Editing a nanobody against a Streptomyces metalloprotease

The target is a Streptomyces metalloprotease, possibly just one domain of it, with this sequence: MPARESTAAAVDYVLSIEYDIANLSPSGGSLTITAGGPCVEDGQRDFTVNDVRDAWPSWNDRISSFQGFNTCDVNHYEHQVRNGGDTTGPKRSMTTMGDMSNKTTGLTFG

The starting binder is a nanobody (VHH) of 123 residues: QVKLEESGGGSVQAGGSLRLSCAASGHIDRIDRMGWFRQVPGKEREGVARIFIGDGATWYADSVRDRFTISQDNAKNTVYLQMNSLKLEDTAIYYCTLTYLPSGGSPRFEQVWGQGTQVTVSS

Computed backbone of the complex, before any changes:
Amino acid sequence: MPARESTAAAVDYVLSIEYDIANLSPSGGSLTITAGGPCVEDGQRDFTVNDVRDAWPSWNDRISSFQGFNTCDVNHYEHQVRNGGDTTGPKRSMTTMGDMSNKTTGLTFG
Amino acid sequence: QVKLEESGGGSVQAGGSLRLSCAASGHIDRIDRMGWFRQVPGKEREGVARIFIGDGATWYADSVRDRFTISQDNAKNTVYLQMNSLKLEDTAIYYCTLTYLPSGGSPRFEQVWGQGTQVTVSS
Repeated sequence: MPARESTAAAVDYVLSIEYDIANLSPSGGSLTITAGGPCVEDGQRDFTVNDVRDAWPSWNDRISSFQGFNTCDVNHYEHQVRNGGDTTGPKRSMTTMGDMSNKTTGLTFG
Repeated sequence: QVKLEESGGGSVQAGGSLRLSCAASGHIDRIDRMGWFRQVPGKEREGVARIFIGDGATWYADSVRDRFTISQDNAKNTVYLQMNSLKLEDTAIYYCTLTYLPSGGSPRFEQVWGQGTQVTVSS
């Protein structure tokens, strides 16, 4: 997120918490993704993880539920974001991800 | 670590054009996006344009849409802002930004800012 807000002390904004297990259960592990600012509610993308394998290879094809924070809707992509494929669409949270469960490689936040 | 070098600012008459450049250097893995903000004294910074490096998607503020174009040089970690049909209200300090996802540690997007370059549009 661009720093449109006033300069506050350095703050980590949680964008999402991603879970291995459905229903936001932390028992299979979780991945907390943060940034220096929130998402802006203007329908535009604020952050992209083109491919989780580049940063966190153990999380590829593993996410089964998630919660967005700080006004972030999160879209989960079957492939790298640049390559498209099935997605969840932008959602604030999903306790089950249906056909996208255990398929996510890319993420966008907006 | 990651540094941004901006260039291309200056003074121009209304209706004129300028091209800003921003080159990123250092340990540059997994760049999410690069872009430009601007700040008019006494006002909050506002986003101008951004480009998502992975897929090339772009965004523009309504106030600059169709006048400004952001682009990237595939090989050089450099983005450009072509500013055409400049207006008095485009006068501001323009800041390049880069957002990336560092290797290792907690999954945290980090943001880097340039030092800013003055653009002044006169009538």

Residues are numbered sequentially along each chain, without an antibody numbering scheme. The site on the target is built mainly from strands, including those that carry L31 to A35 and D46 to V49. It offers exposed backbone, hydrophobic side chains such as L15, I33, F47 and W56, and charged ones such as D12, R45, D46 and R82. In the starting design, CDR1 lies along target D46 to T48 and reaches the helical D54 and A55. CDR2 faces target Q44 to D46 and R82, while CDR3 covers the hydrophobic surface and pairs with the backbone of target T34.

All structures and outcomes here are computed predictions, not measurements. Each trial makes an edit to the reference, meaning the best design so far, and is compared with it.

Trial 1. Once G54A is made, the predicted interaction with the target is greatly strengthened. In CDR2, G54 has no side chain and offers only a backbone hydrogen bond to target R82. That bond is not seen in this model of A54, which instead packs against target N50. The new methyl group probably fills a small gap, and because alanine is less flexible than glycine, it may also steady the loop. G54A is carried forward into the reference.

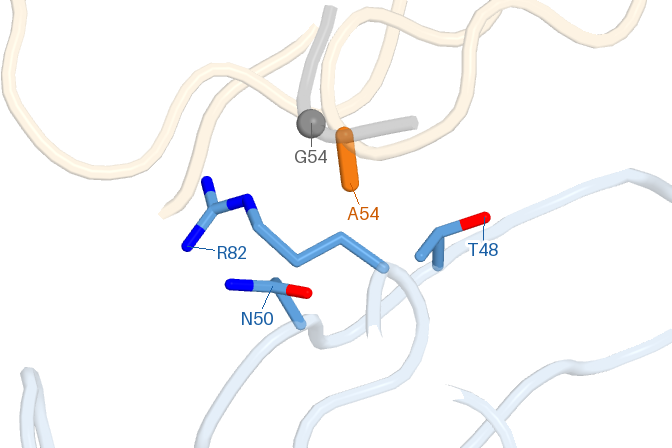
G54A beside target T48, N50 and R82, with the old side chain in gray, the new one in orange and target residues in blue. Only one of the repeated predictions is pictured each time, with dashes for its possible hydrogen bonds; the text follows the consensus of the predictions, so the two can differ.

Trial 2. The D55F change is predicted to hurt binding badly. D55, the next residue in CDR2, forms a salt bridge with target R45. With phenylalanine here, the binder cannot be placed on the target with confidence, so there are no new contacts worth interpreting. The edit both removes a negative charge and adds a bulky ring, and this trial alone cannot separate those effects. The reference keeps D55.

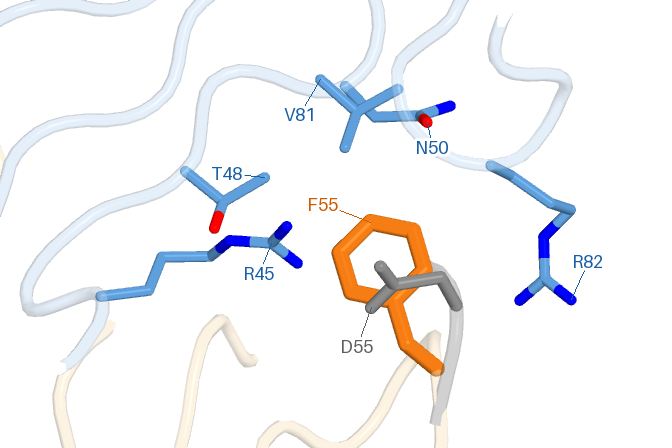
D55F shown with target R45, T48, N50, V81 and R82.

Trial 3. Should R108Y be adopted, the target is expected to be held more weakly. R108 in CDR3 packs against target D12 and T34 and makes a salt bridge with D12. Tyrosine keeps only the packing on T34. Elsewhere, binder F52 gains contact with target F47, and binder F109 with the target's own F109, but these do not compensate. The likely cost is the charge pair, which a neutral ring cannot reproduce, and R108 stays.

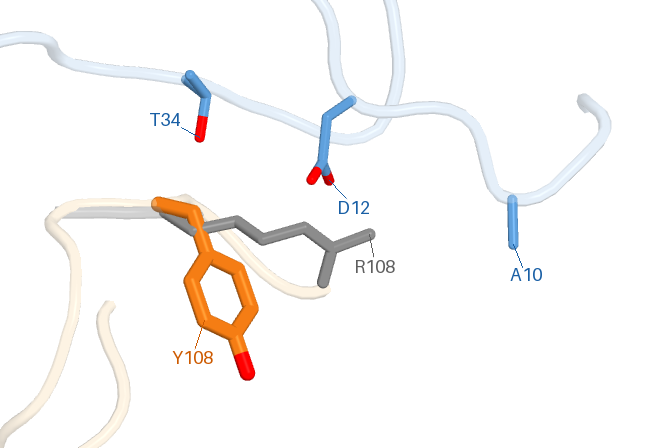
R108Y shown with target A10, D12 and T34.

Trial 4. For P107Q, the predicted binding outlook is positive. P107 in CDR3 packs against target L31, I33 and W56, and its backbone hydrogen-bonds to that of target T34. Glutamine gives up the I33 contact, keeps the others and adds a hydrogen bond to the backbone of target T32. The neighboring binder residues G105 and S106 gain backbone hydrogen bonds to target W56, and binder F109 gains packing on target F109. Glutamine's amide suits the exposed backbone of a strand, and removing proline's rigid ring may also let the loop settle more closely. P107Q joins G54A in the reference.

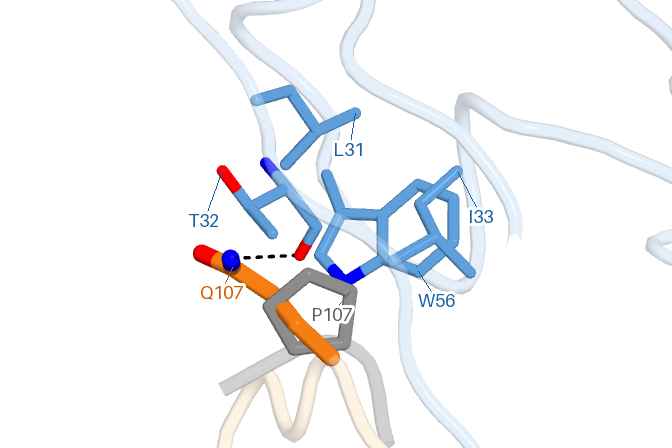
P107Q shown with target L31, T32, I33 and W56.

Trial 5. The binder is changed by F52D, and what follows in the prediction is impaired binding. F52 in CDR2 lies against target R45 and D46. Aspartate still packs on R45 and even forms a salt bridge with it, but loses the contact with D46, which binder R33 now packs against. The new charge pair apparently does not repay the loss of a broad aromatic surface. An added salt bridge is no guarantee of a better design, and the reference keeps F52.

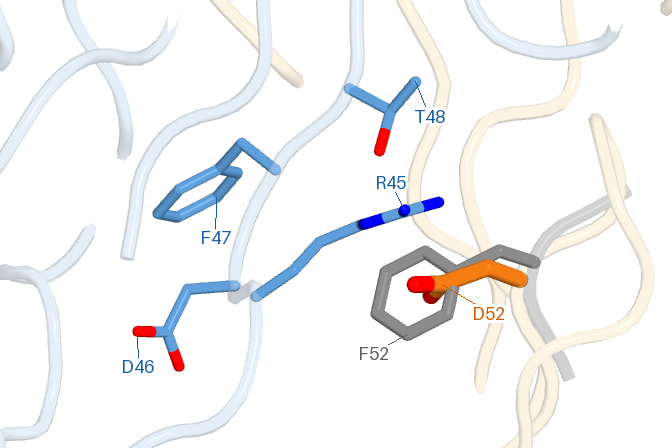
F52D shown with target R45, D46, F47 and T48.

Trial 6. The F109R change seems, by prediction, to hurt binding severely. Binder F109 in CDR3 sits among target L15, I33, A35, F47, T48, V49 and F109, with its backbone hydrogen-bonded to that of target T34. The arginine variant yields no reliable bound arrangement. The pocket is largely hydrophobic, so it is probably a poor match for a long, charged side chain that must shed water to enter. The edit is dropped.

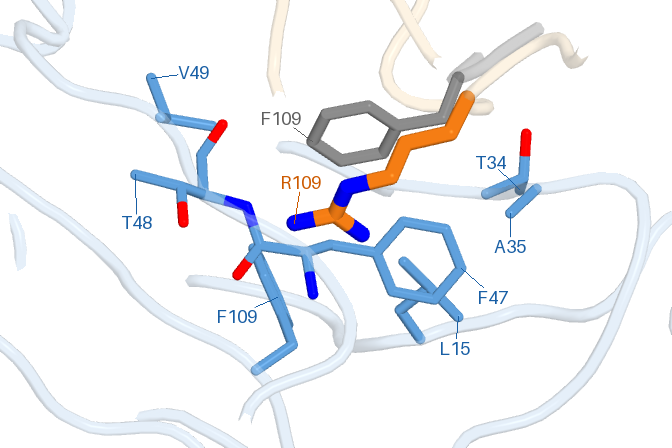
F109R, laid onto the earlier design's pose, with target L15, T34, A35, F47, T48, V49 and F109.

Trial 7. Once D55W is made, the modelled interaction is seriously undermined. In the current reference, binder D55 pairs with target R45 and also packs against target R82. With tryptophan, as with phenylalanine, the prediction does not settle on a trustworthy complex. Aromatic rings can stack against arginine, but neither appears able to stand in for the small acid here. D55 is retained.

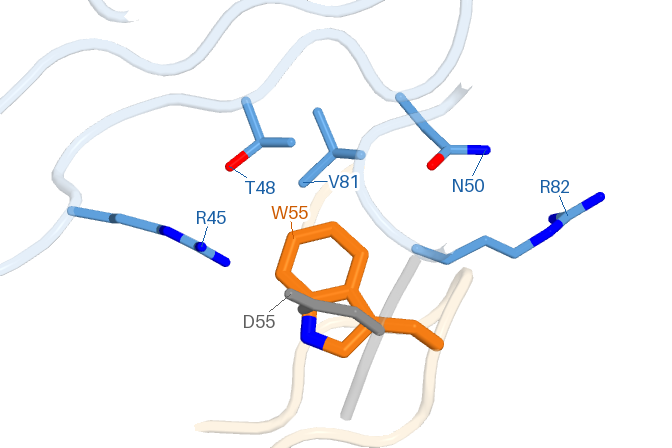
D55W shown with target R45, T48, N50, V81 and R82.

Trial 8. The D55A change is computed to hurt binding heavily. Alanine cannot form the salt bridge that binder D55 makes with target R45, and it has less surface to offer target R82. Again the binder's position on the target becomes uncertain. Since alanine is small, crowding cannot be the whole explanation at this position, and the aspartate itself seems to supply something important. The reference is unchanged.

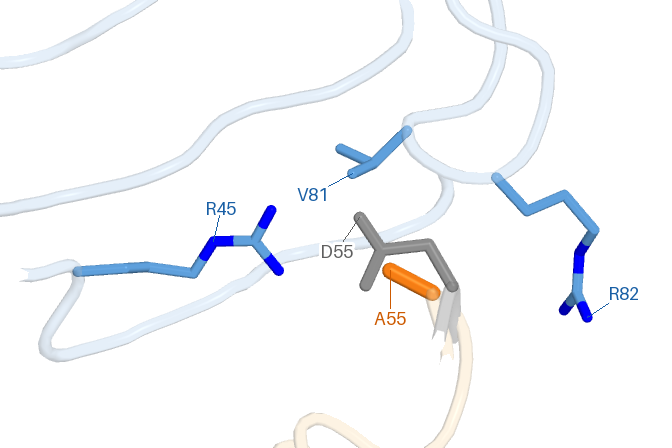
D55A, laid onto the earlier design's pose, with target R45, V81 and R82.

Trial 9. Should D55E be adopted, the target is predicted to be held far more weakly. Glutamate preserves the salt bridge to target R45, but the packing on target R82 disappears, as does the more distant contact between binder F109 and target F109. These changes only partly explain so large a drop. Charge alone appears insufficient, and the extra methylene may force CDR2 to sit differently to reach the same arginine. Aspartate stays.

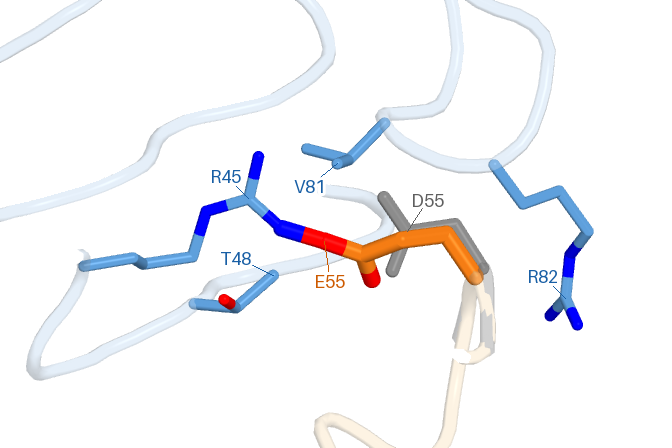
D55E shown with target R45, T48, V81 and R82.

Trial 10. With F109L, the predicted outlook for binding is strongly negative. Leucine is hydrophobic, like the binder phenylalanine that fills the pocket around target L15, I33, F47 and V49, yet this variant cannot be positioned reliably. Taken with F109R, this suggests that the pocket asks for more than a nonpolar side chain: the size and flat shape of the ring probably matter too. The binder keeps F109.

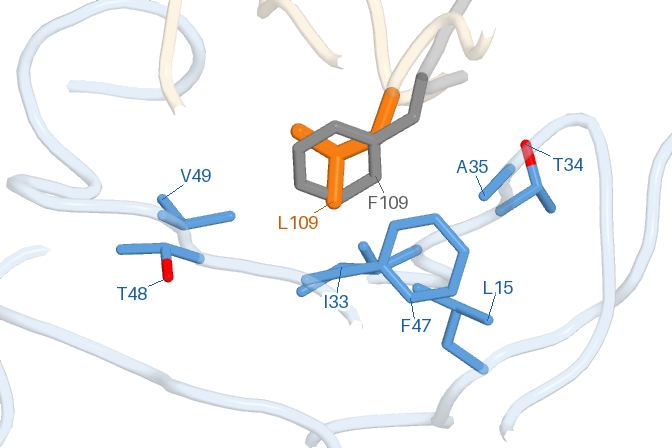
F109L shown with target L15, I33, T34, A35, F47, T48 and V49.

Trial 11. The binder is changed by L101F, and the expected result is weaker binding. L101 in CDR3 packs against target V49 and W56, and phenylalanine touches the same residues. The differences lie around it. Binder G105 trades its hydrogen bond to target W56 for one to the backbone of target A55, binder Q107 gains contacts with target T32 and T34, and binder D32 loses a hydrogen bond to target T48. These mixed changes give no clear cause, though the larger ring may nudge its neighbors without finding a new partner. L101 remains.

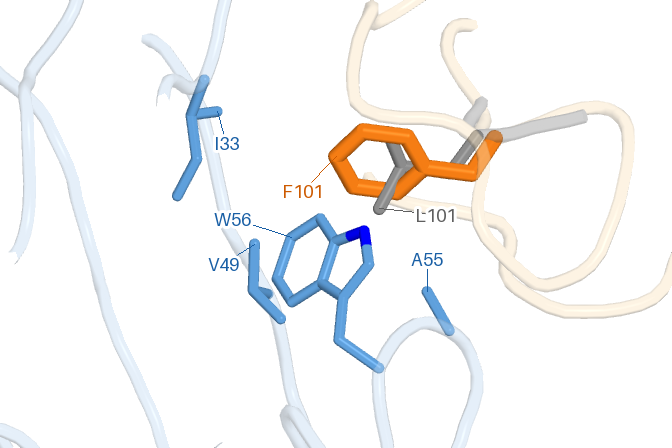
L101F shown with target I33, V49, A55 and W56.

Trial 12. The G105I change seems to hurt predicted binding a great deal. G105 in CDR3 uses its backbone to hydrogen-bond to target W56. Isoleucine loses that bond and only grazes target A55. Binder Q107 also loses its hydrogen bond to the backbone of target T32, although it gains packing on T32 and a bond to target T34. Glycine can adopt backbone angles that are difficult for a branched residue, so the edit may distort the loop while burying little. It is not carried forward.

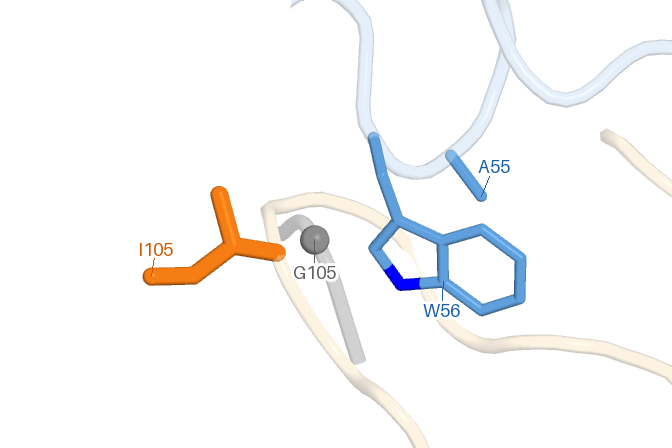
G105I shown with target A55 and W56.

Trial 13. Once D55N is made, the computed interaction with the target is sharply undermined. Asparagine is close to aspartate in size and shape, but it is neutral and cannot make the salt bridge from binder position 55 to target R45. No dependable bound structure emerges. This edit points to the need for charge, while D55E points to the need for the right reach. The reference keeps D55, which provides both.

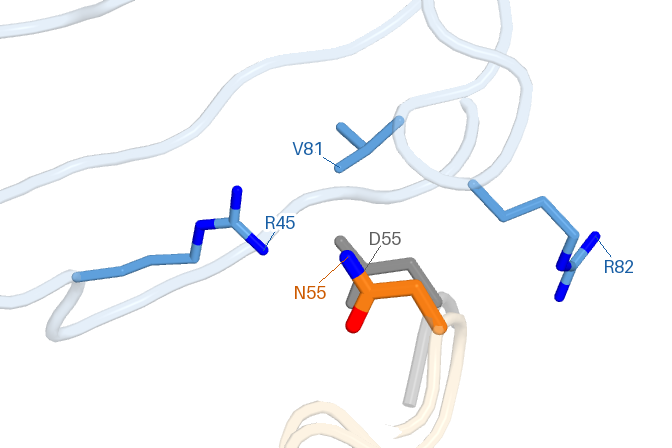
D55N shown with target R45, V81 and R82.

Trial 14. The F52T change is predicted to hurt binding. Where binder F52 covers target R45 and D46, threonine packs on R45 and T48. Binder R33 gains packing and a salt bridge with target D46, but binder R30 loses its packing on target D54 and A55, and binder R50 loses a hydrogen bond to the backbone of target R45. Both small replacements at position 52 give up its contact with D46, which suggests that the ring's breadth helps seat the binder. F52 stays.

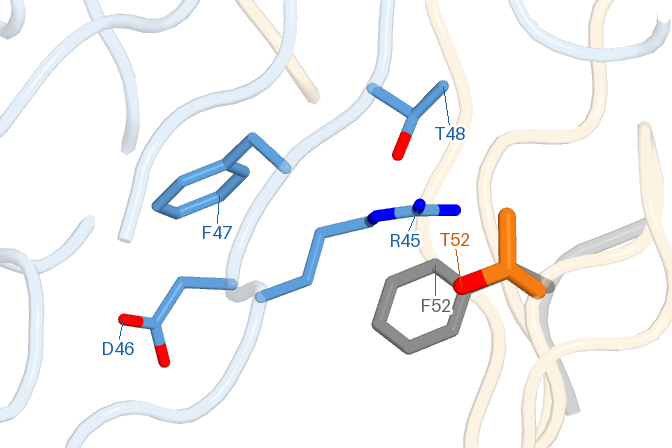
F52T shown with target R45, D46, F47 and T48.

Trial 15. Should G105R be adopted, the target is expected to be held less tightly. The backbone hydrogen bond from binder G105 to target W56 is lost, and the arginine finds no consistent partner on the target. Binder Q107 gains a backbone hydrogen bond to target T34, without making up the difference. The penalty is milder than with isoleucine, perhaps because arginine is more flexible, but both results suggest that this position contributes through its backbone. Glycine is kept.

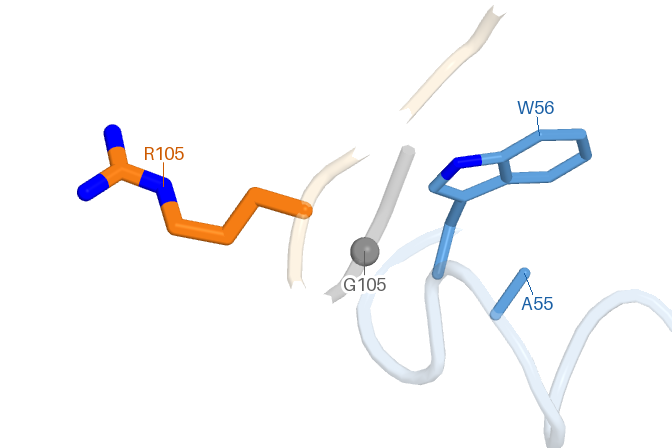
G105R shown with target A55 and W56.

Trial 16. For R33K, the modelled binding outlook is positive. R33 in CDR1 hydrogen-bonds to the backbone of target D46, and lysine does the same while keeping the positive charge. The only other change is the loss of a hydrogen bond from binder D32 to target T48, so the contacts do not explain the gain. Lysine's smaller tip may simply fit more easily. R33K is carried forward into the reference.

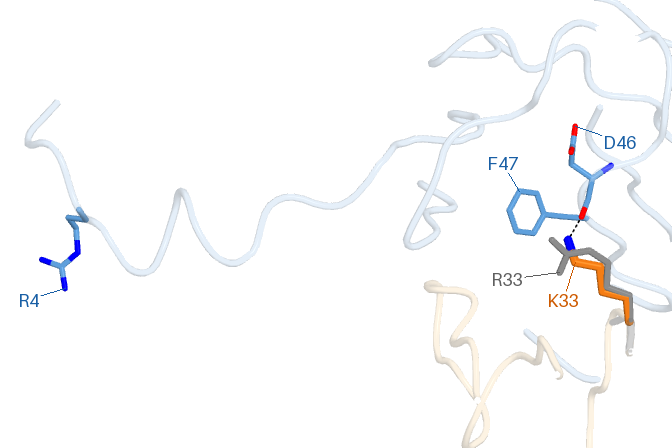
R33K shown with target R4, D46 and F47.

The best design overall is R33K+G54A+P107Q, which has a confidently modelled interface and is predicted to bind far better than the starting design: QVKLEESGGGSVQAGGSLRLSCAASGHIDRIDKMGWFRQVPGKEREGVARIFIADGATWYADSVRDRFTISQDNAKNTVYLQMNSLKLEDTAIYYCTLTYLPSGGSQRFEQVWGQGTQVTVSS

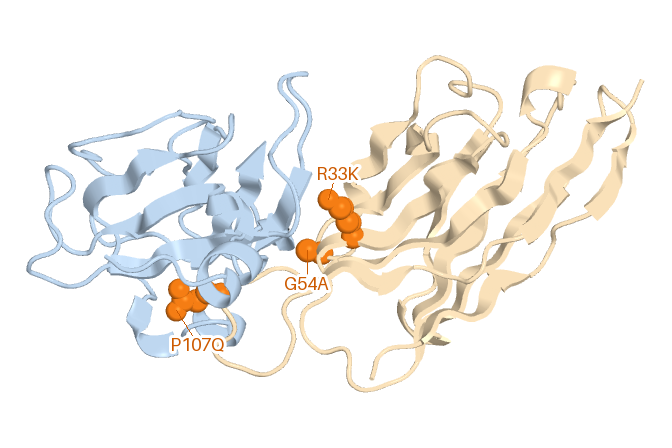
The whole final complex, with the target in pale blue, the binder in pale orange and the side chains that differ from the start as orange spheres.

The predictions favor a binder anchored at two positions. Binder F109 in CDR3 supplies an aromatic ring to the hydrophobic pocket around target L15, I33, A35, F47 and V49, and binder D55 in CDR2 supplies a short acid to target R45. Every replacement tried at either position carries a large predicted penalty, even leucine for phenylalanine, or glutamate or asparagine for aspartate.

Around these anchors, the predictions favor a small methyl group at binder position 54 against target N50, a broad ring at 52 over target R45 and D46, and a positive charge at 108 for target D12. They prefer leucine at 101 against target V49 and W56, and flexible glycine at 105. Exposed target backbone is best served by glutamine at binder position 107, which reaches T32, and lysine at 33, which reaches D46. On this evidence, the changes to avoid are disturbing either anchor, swapping the ring at 52 for a small polar group, removing the charge at 108, and adding bulk at 101 or 105.